Substitutions in a minibinder against a DUF4365 domain-containing protein

The target is a DUF4365 domain-containing protein from Actinomycetes.

Target sequence: MTVADGSPKQKERFSRAWLIAAAAAADFTYEIVTDDERGVDMTVNNGLHGIDFQLKATSKPEIQAGHLVHDLDVRTYDLLRSPLRSAYGVLAVVIVGDDTDTWHQMDADGTHLARSAYFLPLIGMPPTANESTVRLKVPLTNLLTPTAMRMLMDSQAARWSS

Starting binder sequence: NLSDIEVEALVRETEEAIAETLKKAQSANRSDRYRLYQILFYRKLYIEALRAGDDETAREAFDRIKRAVRQFERRQQ

Modelled complex:
């Protein structure tokens, strides 16, 4: 046996580490959220404003017409899209390889966290008539980078100012 | 239904609380300042809802203020 996919919990732990590294590069601090009823897995902040992330990790991404497809439960969707949030509600999907040995490669040239993450702002999205899940389409142009995190933080600051 | 006078009294009280919260935030460490800014967001939302006559949003905003203040105070102990 030469291929070992990560367990759900291992993927979850790696996806948090991924986001922490990107947040640190953007000069943001973080807090891991353990209260499942809030719909937030991790928050990052710049000491004034924040982004609340729902985090999904997958080794088996479903892609349709340039979008990553994810079914989010309606309760979490309604929590994160709410205009009453004090922080910007965002879905982040971290794509990992199907072999855990490929997730973090280190050599003389540096370190690499495979593969990539994509984001979808949920704040202000319309209500759904669905009872259990809503199918979300995350554009593959929404690559989650430190620059993208700064842009999301700027969007939250704009919500505050308006 | 609140009268215009009652709304303005609540707004003025909340504006005073905002000024106090901002003063605390100016001398707070980064983590505390962020949490005080969350409280400020909800206080601003409360004023907007009161002025709009949106009783449901005002009630929710007030509840969020209370929870956030209680959480902040617990972290100080």
């Amino acid at each position: 046996m030469t291929v070992a996919d990560g367990s759900p919990k291992q993927k979850e732990r790696f996806s948090r580490a991924w986001l922490i590294a990107a947040a640190a590069a953007a000069d943001f601090t973080y807090e891991i959220v353990t209260d499942d009823e809030r719909g937030v897995d991790m928050t990052v902040n710049n000491g004034l404003h924040g982004i609340d992330f729902q985090l999904k990790a997958t080794s088996k991404p479903e892609i349709q017409a340039g979008h990553l497809v994810h079914d989010l439960d309606v309760r979490t969707y309604d929590l994160l899209r709410s205009p009453l949030r004090s922080a910007y509600g965002v879905l982040a999907v971290v794509i990992v390889g199907d072999d855990t040995d490929t997730w973090h490669q280190m050599d003389a040239d540096g370190t690499h966290l495979a593969r990539s993450a994509y984001f979808l702002p949920l704040i202000g999205m319309p209500p759904t008539a669905n009872e259990s899940t809503v199918r979300l389409k995350v554009p593959l142009t929404n690559l989650l980078t430190p620059t993208a995190m700064r842009m999301l933080m700027d969007s939250q600051a704009a919500r505050w100012s308006s | 239904n609140l009268s215009d006078i009652e709304v303005e009294a609540l707004v003025r009280e909340t504006e005073e609380a905002i000024a106090e919260t901002l003063k605390k935030a100016q001398s707070a460490n980064r983590s505390d300042r962020y949490r005080l800014y969350q409280i400020l967001f909800y206080r601003k939302l409360y004023i907007e809802a009161l002025r709009a006559g949106d009783d449901e949003t005002a009630r929710e905003a007030f509840d969020r203020i209370k929870r956030a203040v209680r959480q902040f105070e617990r972290r100080q102990q």

All structures and binding outcomes here are computed predictions, not measurements.

1. Q: Binder Leu40, in helix 2, rests against target Trp160. What happens to binding if we go with L40A?

A: It is predicted to improve, and this mutant becomes the baseline. Ala40 still touches target Trp160, while binder Leu22 now reaches that ring too and binder Thr57 meets target Leu84. The smaller side chain may let the helices settle closer to the target.

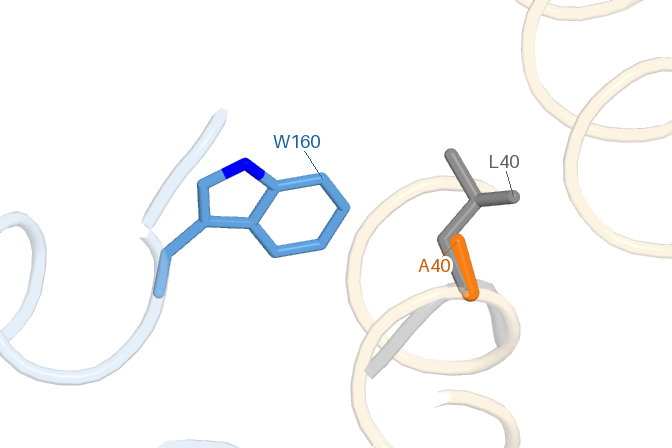
L40A beside target Trp160, with the old side chain in gray, the new one in orange and the target in blue. Each close-up shows one of several predicted models, with close polar atoms joined by dashes; the text follows the consensus of the predictions, so the two can differ.

2. Q: Binder Arg33 hydrogen-bonds to the target's Gly47 backbone and touches its Leu48. Binder Gln38 hydrogen-bonds to the target's Leu48 backbone and Ser86, and binder Ala61 grazes target Leu84. Are R33P, Q38K and A61T together likely to make the binder stickier?

A: No, it is predicted to be far less sticky, so the baseline stays. No reliable bound structure emerges. Proline could distort helix 2, and lysine cannot accept hydrogen bonds as glutamine can, but the three effects cannot be separated.

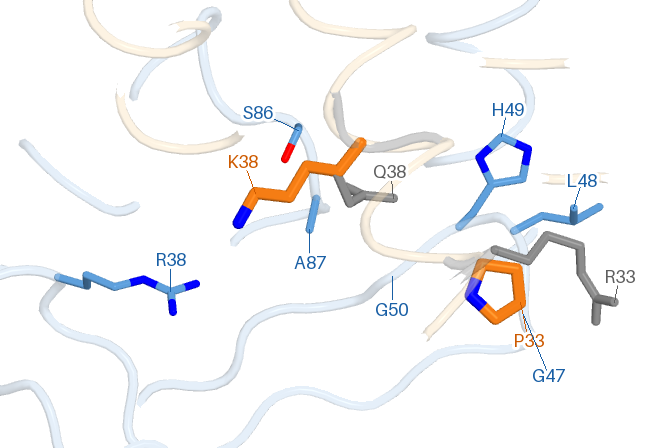
Q38K and R33P overlaid on the baseline pose, near target Gly47, Leu48 and Ser86.

3. Q: Binder Tyr34, in helix 2, lies across target Asn45 and Gly47 through Gly50, with a hydrogen bond between its backbone and that of Gly47. Is Y34Q a gain, a loss or neutral for binding?

A: A large predicted loss, and Tyr34 is kept. The mutant cannot be placed on the target with confidence. Glutamine could in principle make the same backbone bond, so the missing feature is probably the broad ring that covers this target loop.

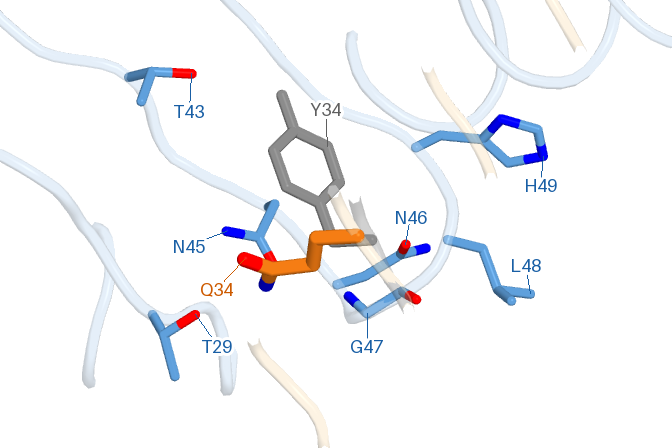
Y34Q overlaid on the baseline pose, with target Asn45 through His49.

4. Q: Binder Phe41, in helix 2, nestles among target Arg85, Ser86, Arg159 and Trp160. Imagine a binder that differs from the baseline only by F41I. How would its affinity compare?

A: Its predicted affinity is far lower, and the baseline holds. The bound arrangement is uncertain. Isoleucine is also hydrophobic, but it is shorter and branched, and probably cannot fill a space suited to a flat phenyl ring.

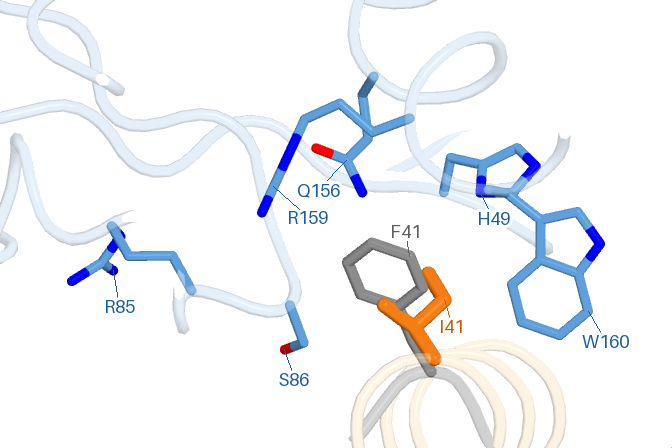
F41I overlaid on the baseline pose, among target Arg85, Ser86, Arg159 and Trp160.

5. Q: Binder Leu45, in helix 2, leans on target Leu84. Does L45V enhance binding?

A: No, predicted binding is about the same, and the substitution is not carried forward. Val45 only brushes target Pro83 and Leu84. Since loosening this contact makes little difference, the full reach of leucine seems unnecessary here.

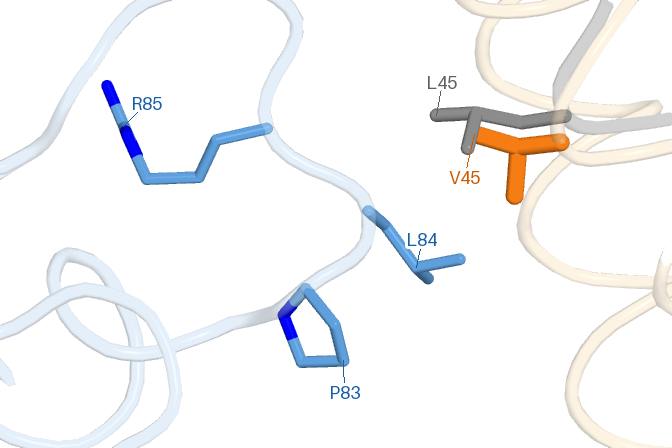
L45V beside target Pro83, Leu84 and Arg85.

6. Q: Binder Arg64, in helix 3, touches target Leu84 and hydrogen-bonds to its backbone. What is the impact of R64L on binding strength?

A: Computed binding strength is essentially unaffected, so the baseline keeps Arg64. Leu64 retains the contact with target Leu84 but loses the hydrogen bond. That bond may contribute little, or hydrophobic contact may make up for it.

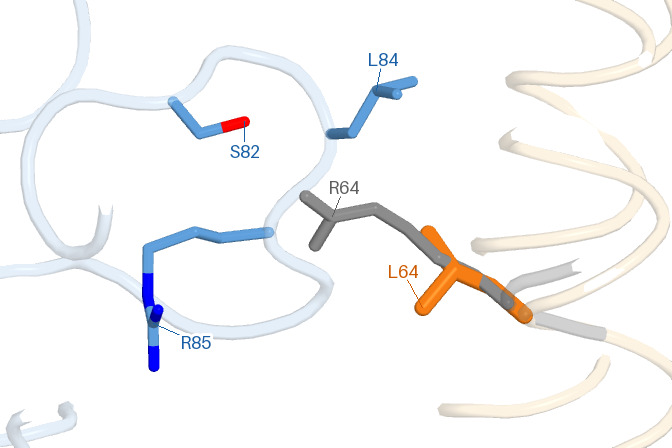
R64L beside target Ser82, Leu84 and Arg85.

7. Q: In helix 2, binder Tyr37 sits against target Leu48 and Trp160. Binder Gln38 and Tyr42 both hydrogen-bond to target Ser86, and Gln38 also bonds to the target's Leu48 backbone. What happens to binding with Y37W, Q38S and Y42H?

A: It is predicted to get much weaker, and none of the three is kept. There is no dependable model of the complex. Tryptophan may crowd its neighbors, and serine or histidine may fall short of the old partners, but no single substitution can be blamed.

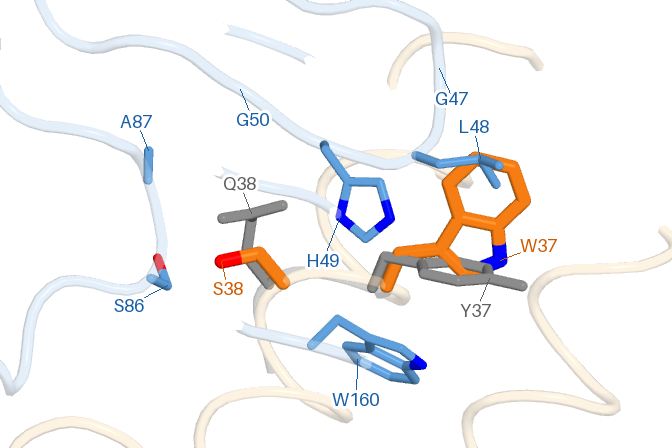
Y37W and Q38S overlaid on the baseline pose, near target Leu48, Ser86 and Trp160.

8. Q: Binder Ser27, in helix 1, and Phe62 and Gln71, in helix 3, make no consistent contact with the target. Are S27T, F62K and Q71K likely to make the binder stickier?

A: Yes, it is predicted to be stickier, and all three join L40A in the baseline. Lys71 forms a salt bridge with target Asp36, while Thr27 and Lys62 remain off the interface. The new charge pair is a plausible contributor, although the other two substitutions could act indirectly and the gain belongs to the set.

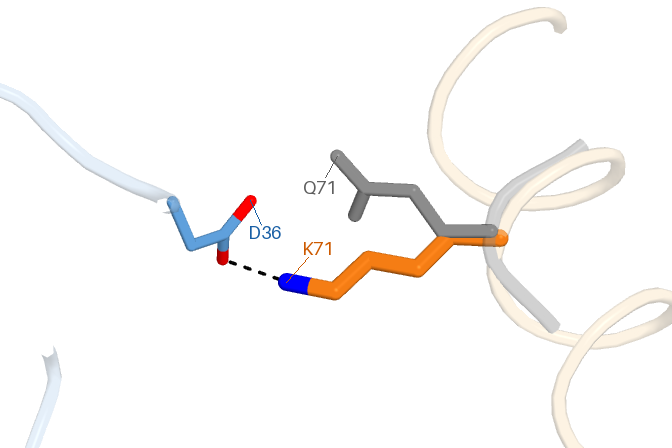
Q71K beside target Asp36.

9. Q: In this baseline, binder Gln38 touches target Ser86 and hydrogen-bonds to it. Should Q38L be labelled a gain, a loss or neutral?

A: A large loss in predicted binding, so Gln38 stays. The mutant finds no convincing position on the target. Leucine's side chain cannot hydrogen-bond, and it probably leaves the serine hydroxyl facing a nonpolar surface of the wrong shape.

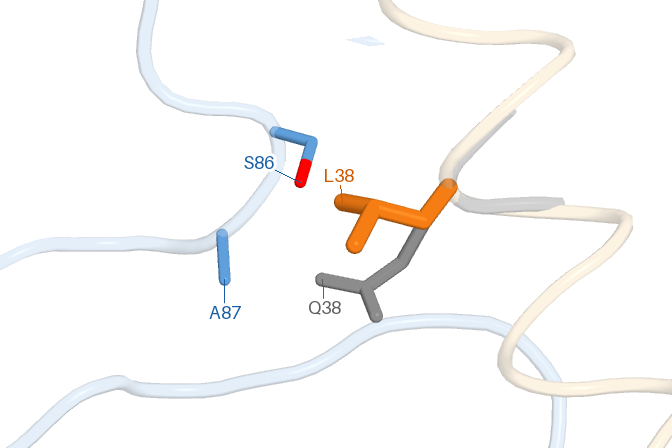
Q38L overlaid on the baseline pose, beside target Ser86 and Ala87.

10. Q: Now imagine that the only change is Q38N, which shortens the binder side chain that bonds to target Ser86. How would affinity compare with the baseline?

A: It is expected to be far lower, and the mutant is set aside. Its placement is again unreliable. Asparagine keeps the amide but is one carbon shorter, which suggests that this position needs glutamine's reach as well as its polarity.

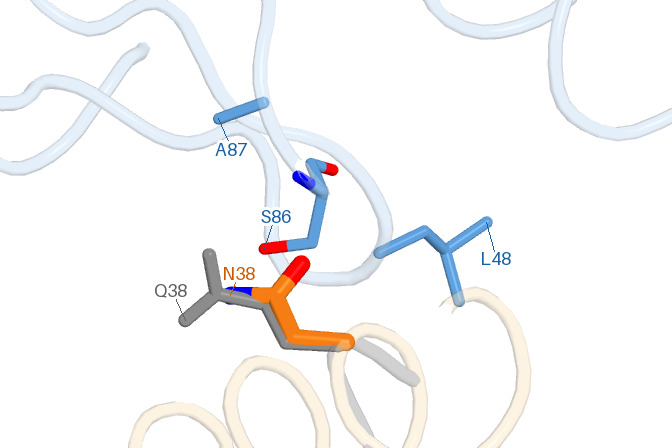
Q38N overlaid on the baseline pose, with target Leu48, Ser86 and Ala87.

11. Q: Binder Tyr34 still covers target Asn45 and Gly47 through Gly50. Does Y34E enhance binding?

A: No, it sharply reduces predicted binding, and the baseline is unchanged. No trustworthy contacts can be read for Glu34. Burying a charge may be costly, but neutral glutamine also fares badly, so loss of the tyrosine ring is the simpler explanation.

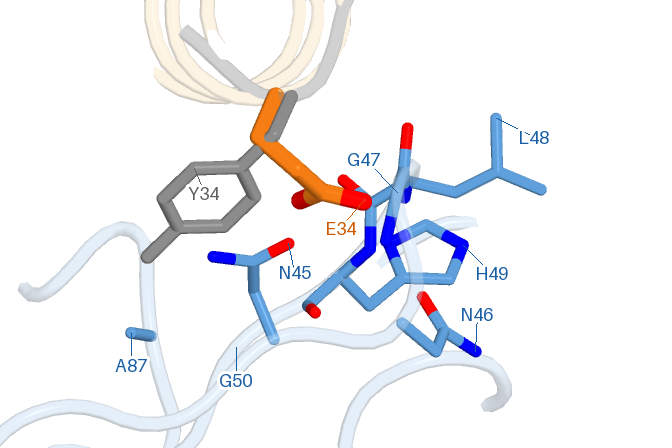
Y34E overlaid on the baseline pose, with target Asn45 through Gly50.

12. Q: Binder Leu45, Ala61 and Arg64 gather around target Leu84, with Ala61 touching it only lightly and Arg64 bonding to its backbone. How do L45V, A61L and R64I together affect binding strength?

A: Predicted strength falls steeply, and the set is dropped. The complex is too uncertain to inspect. L45V and a different nonpolar substitution, R64L, are each neutral on the earlier baseline, so crowding by Leu61 is a reasonable suspect. However, Ile64 or the combination could also be responsible.

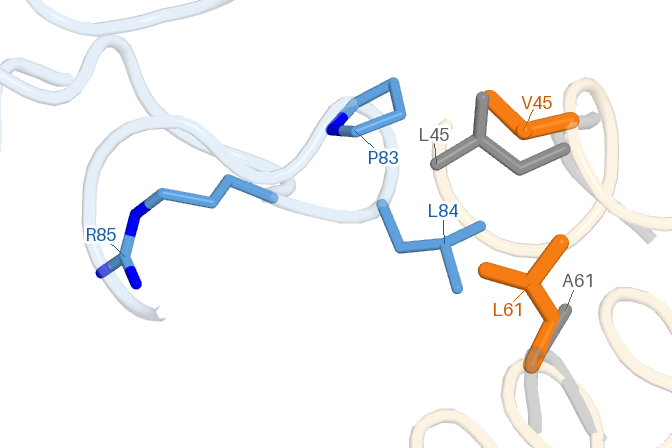
L45V and A61L overlaid on the baseline pose, near target Pro83, Leu84 and Arg85.

13. Q: Binder Phe41 contacts target Arg85, Ser86, Arg159 and Trp160. What happens to binding if we go with F41Y?

A: Modelled binding gets much weaker, so Phe41 remains. No well-defined binding mode is found. Tyrosine adds only a hydroxyl at the ring's tip, which may lack room or a polar partner. Together with F41I, this suggests a close fit that neither aromatic nor hydrophobic character alone satisfies.

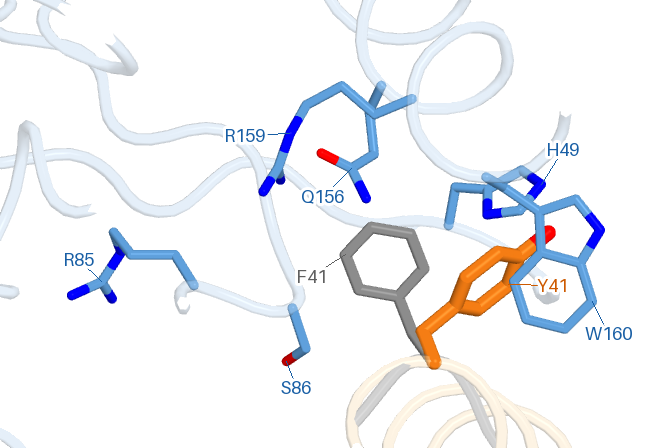
F41Y overlaid on the baseline pose, among target His49, Ser86, Gln156, Arg159 and Trp160.

14. Q: Binder Arg30, early in helix 2, hydrogen-bonds to the target's Asp27 backbone and touches its Asn46 and Gly47. Is R30F likely to make the binder stickier?

A: No, the prediction is a far less sticky binder, and Arg30 is retained. Where the mutant would sit is unclear. This polar patch probably suits a long, flexible hydrogen-bond donor better than a rigid, nonpolar ring.

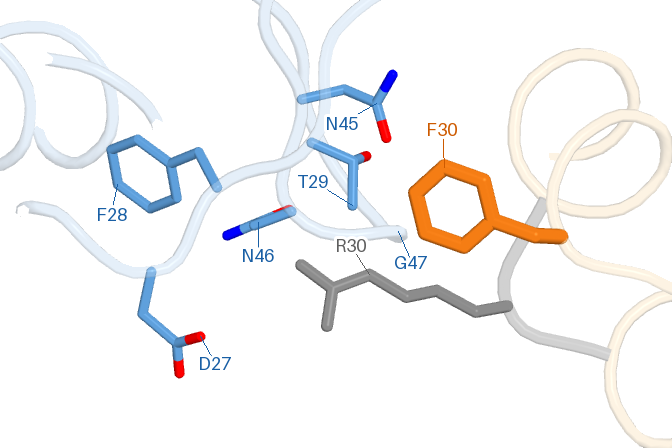
R30F near target Asp27, Thr29, Asn45, Asn46 and Gly47.

15. Q: Binder Tyr37 touches target Leu48 and Trp160, binder Phe41 lies between the target's Ser86 loop and Trp160 helix, and binder Lys71 pairs with target Asp36. Is the combination of Y37F, F41G and K71L a gain, a loss or neutral?

A: A large computed loss, leaving the baseline as it is. No credible docked structure results. Glycine removes the ring at a sensitive position and can destabilize a helix, which might be enough. The effects of losing the Tyr37 hydroxyl and the Lys71 charge cannot be judged separately.

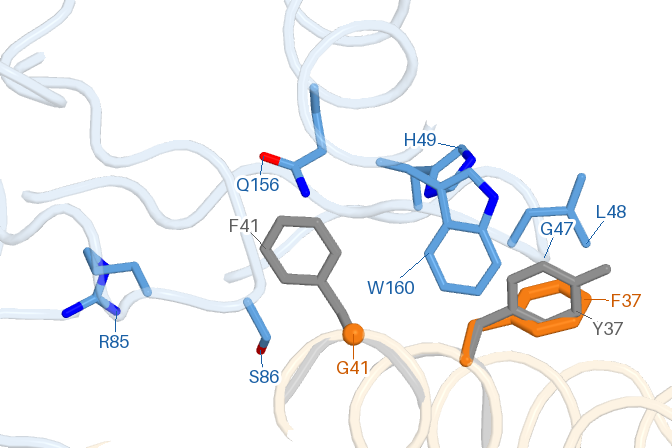
Y37F and F41G overlaid on the baseline pose, with target Leu48, Arg85, Ser86 and Trp160.

16. Q: Binder Tyr34 covers the target loop around Gly47, binder Lys44 rests on target Trp160, and binder Thr57 meets target Leu84. Imagine a version carrying Y34L, K44I and T57W. How would its affinity compare?

A: Its modelled affinity is far below that of the baseline, which stays. Its contacts cannot be assigned reliably. The result agrees with the other replacements of Tyr34, though branching at position 44 or bulk at position 57 may also hurt.

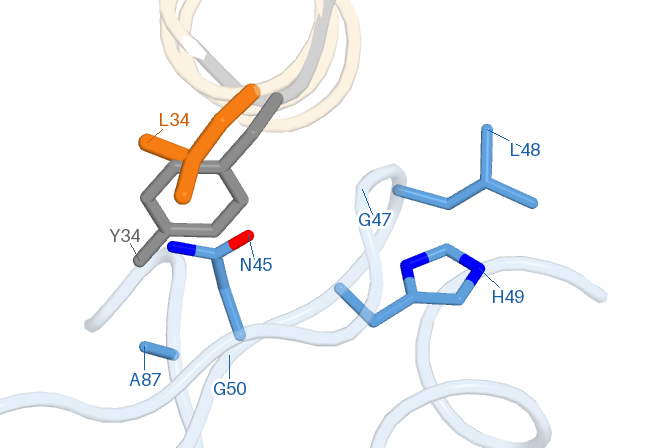
Y34L overlaid on the baseline pose, with target Asn45 and Gly47 through Gly50.

17. Q: Binder Tyr42, in helix 2, lies against target Ser86 and hydrogen-bonds to it. Does Y42Q enhance binding?

A: Yes, it enhances predicted binding and enters the baseline. Gln42 hydrogen-bonds to the target's Leu84 backbone, while binder Arg64 loses its own bond to that backbone. Farther away, binder Arg30 trades its bond to the target's Asp27 backbone for bonds to the side chain and backbone of target Asn45. The slimmer, flexible amide may suit the Leu84 loop and let helix 2 seat a little differently.

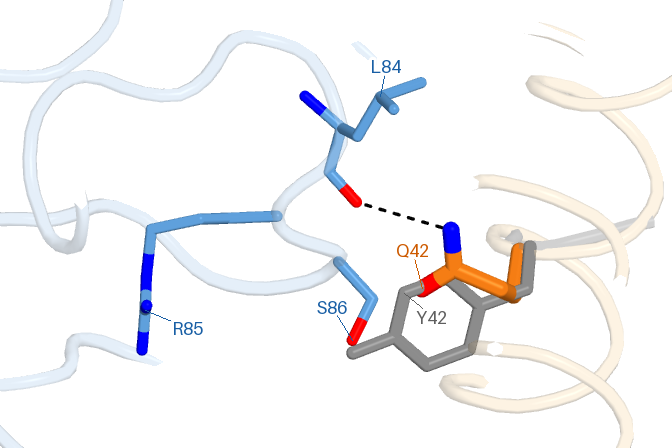
Y42Q beside target Leu84, Arg85 and Ser86.

The best design overall is mutant 17, which carries S27T, L40A, Y42Q, F62K and Q71K. It is predicted to bind far better than the starting binder, and its interface is modelled with confidence.

Final binder sequence: NLSDIEVEALVRETEEAIAETLKKAQTANRSDRYRLYQIAFQRKLYIEALRAGDDETAREAKDRIKRAVRKFERRQQ

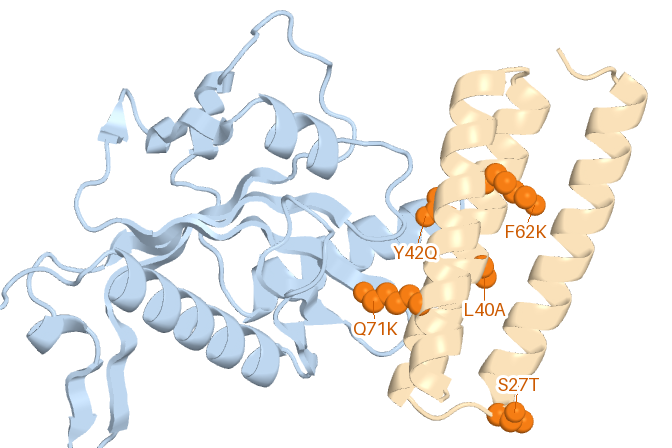
The whole final complex, with the target in pale blue, the binder in pale orange and the side chains that differ from the start as orange spheres.

The predictions favor a binder whose helix 2 spans the target's Gly47 loop, its Leu84 to Ser86 loop and its Trp160. The clearest preferences on the binder are tyrosine at 34 to cover the first loop, glutamine at 38 to reach Ser86, and phenylalanine at 41 to fit beside Arg159 and Trp160. Arginine at binder position 30 supplies hydrogen bonds to target Thr29 and Asn45. A small alanine is favored over leucine at binder position 40, and glutamine over tyrosine at 42.

Binder Arg33, Tyr37 and Lys44 also line the modelled interface, and binder Arg35 forms a salt bridge with target Glu31, but none is tested alone. Thr27, Lys62 and Lys71 are favored as a group, although the salt bridge from Lys71 to target Asp36 is not among the final design's contacts. Near target Leu84, the binder tolerates valine at 45 or leucine at 64 without predicted benefit.

The predictions argue against replacing the binder's rings at 34 or 41 with non-aromatic side chains, adding a hydroxyl at 41, shortening or removing the amide at 38, and putting a nonpolar ring at 30. Proline within helix 2 and extra bulk at 57 or 61 also look risky, though that evidence comes only from combined substitutions.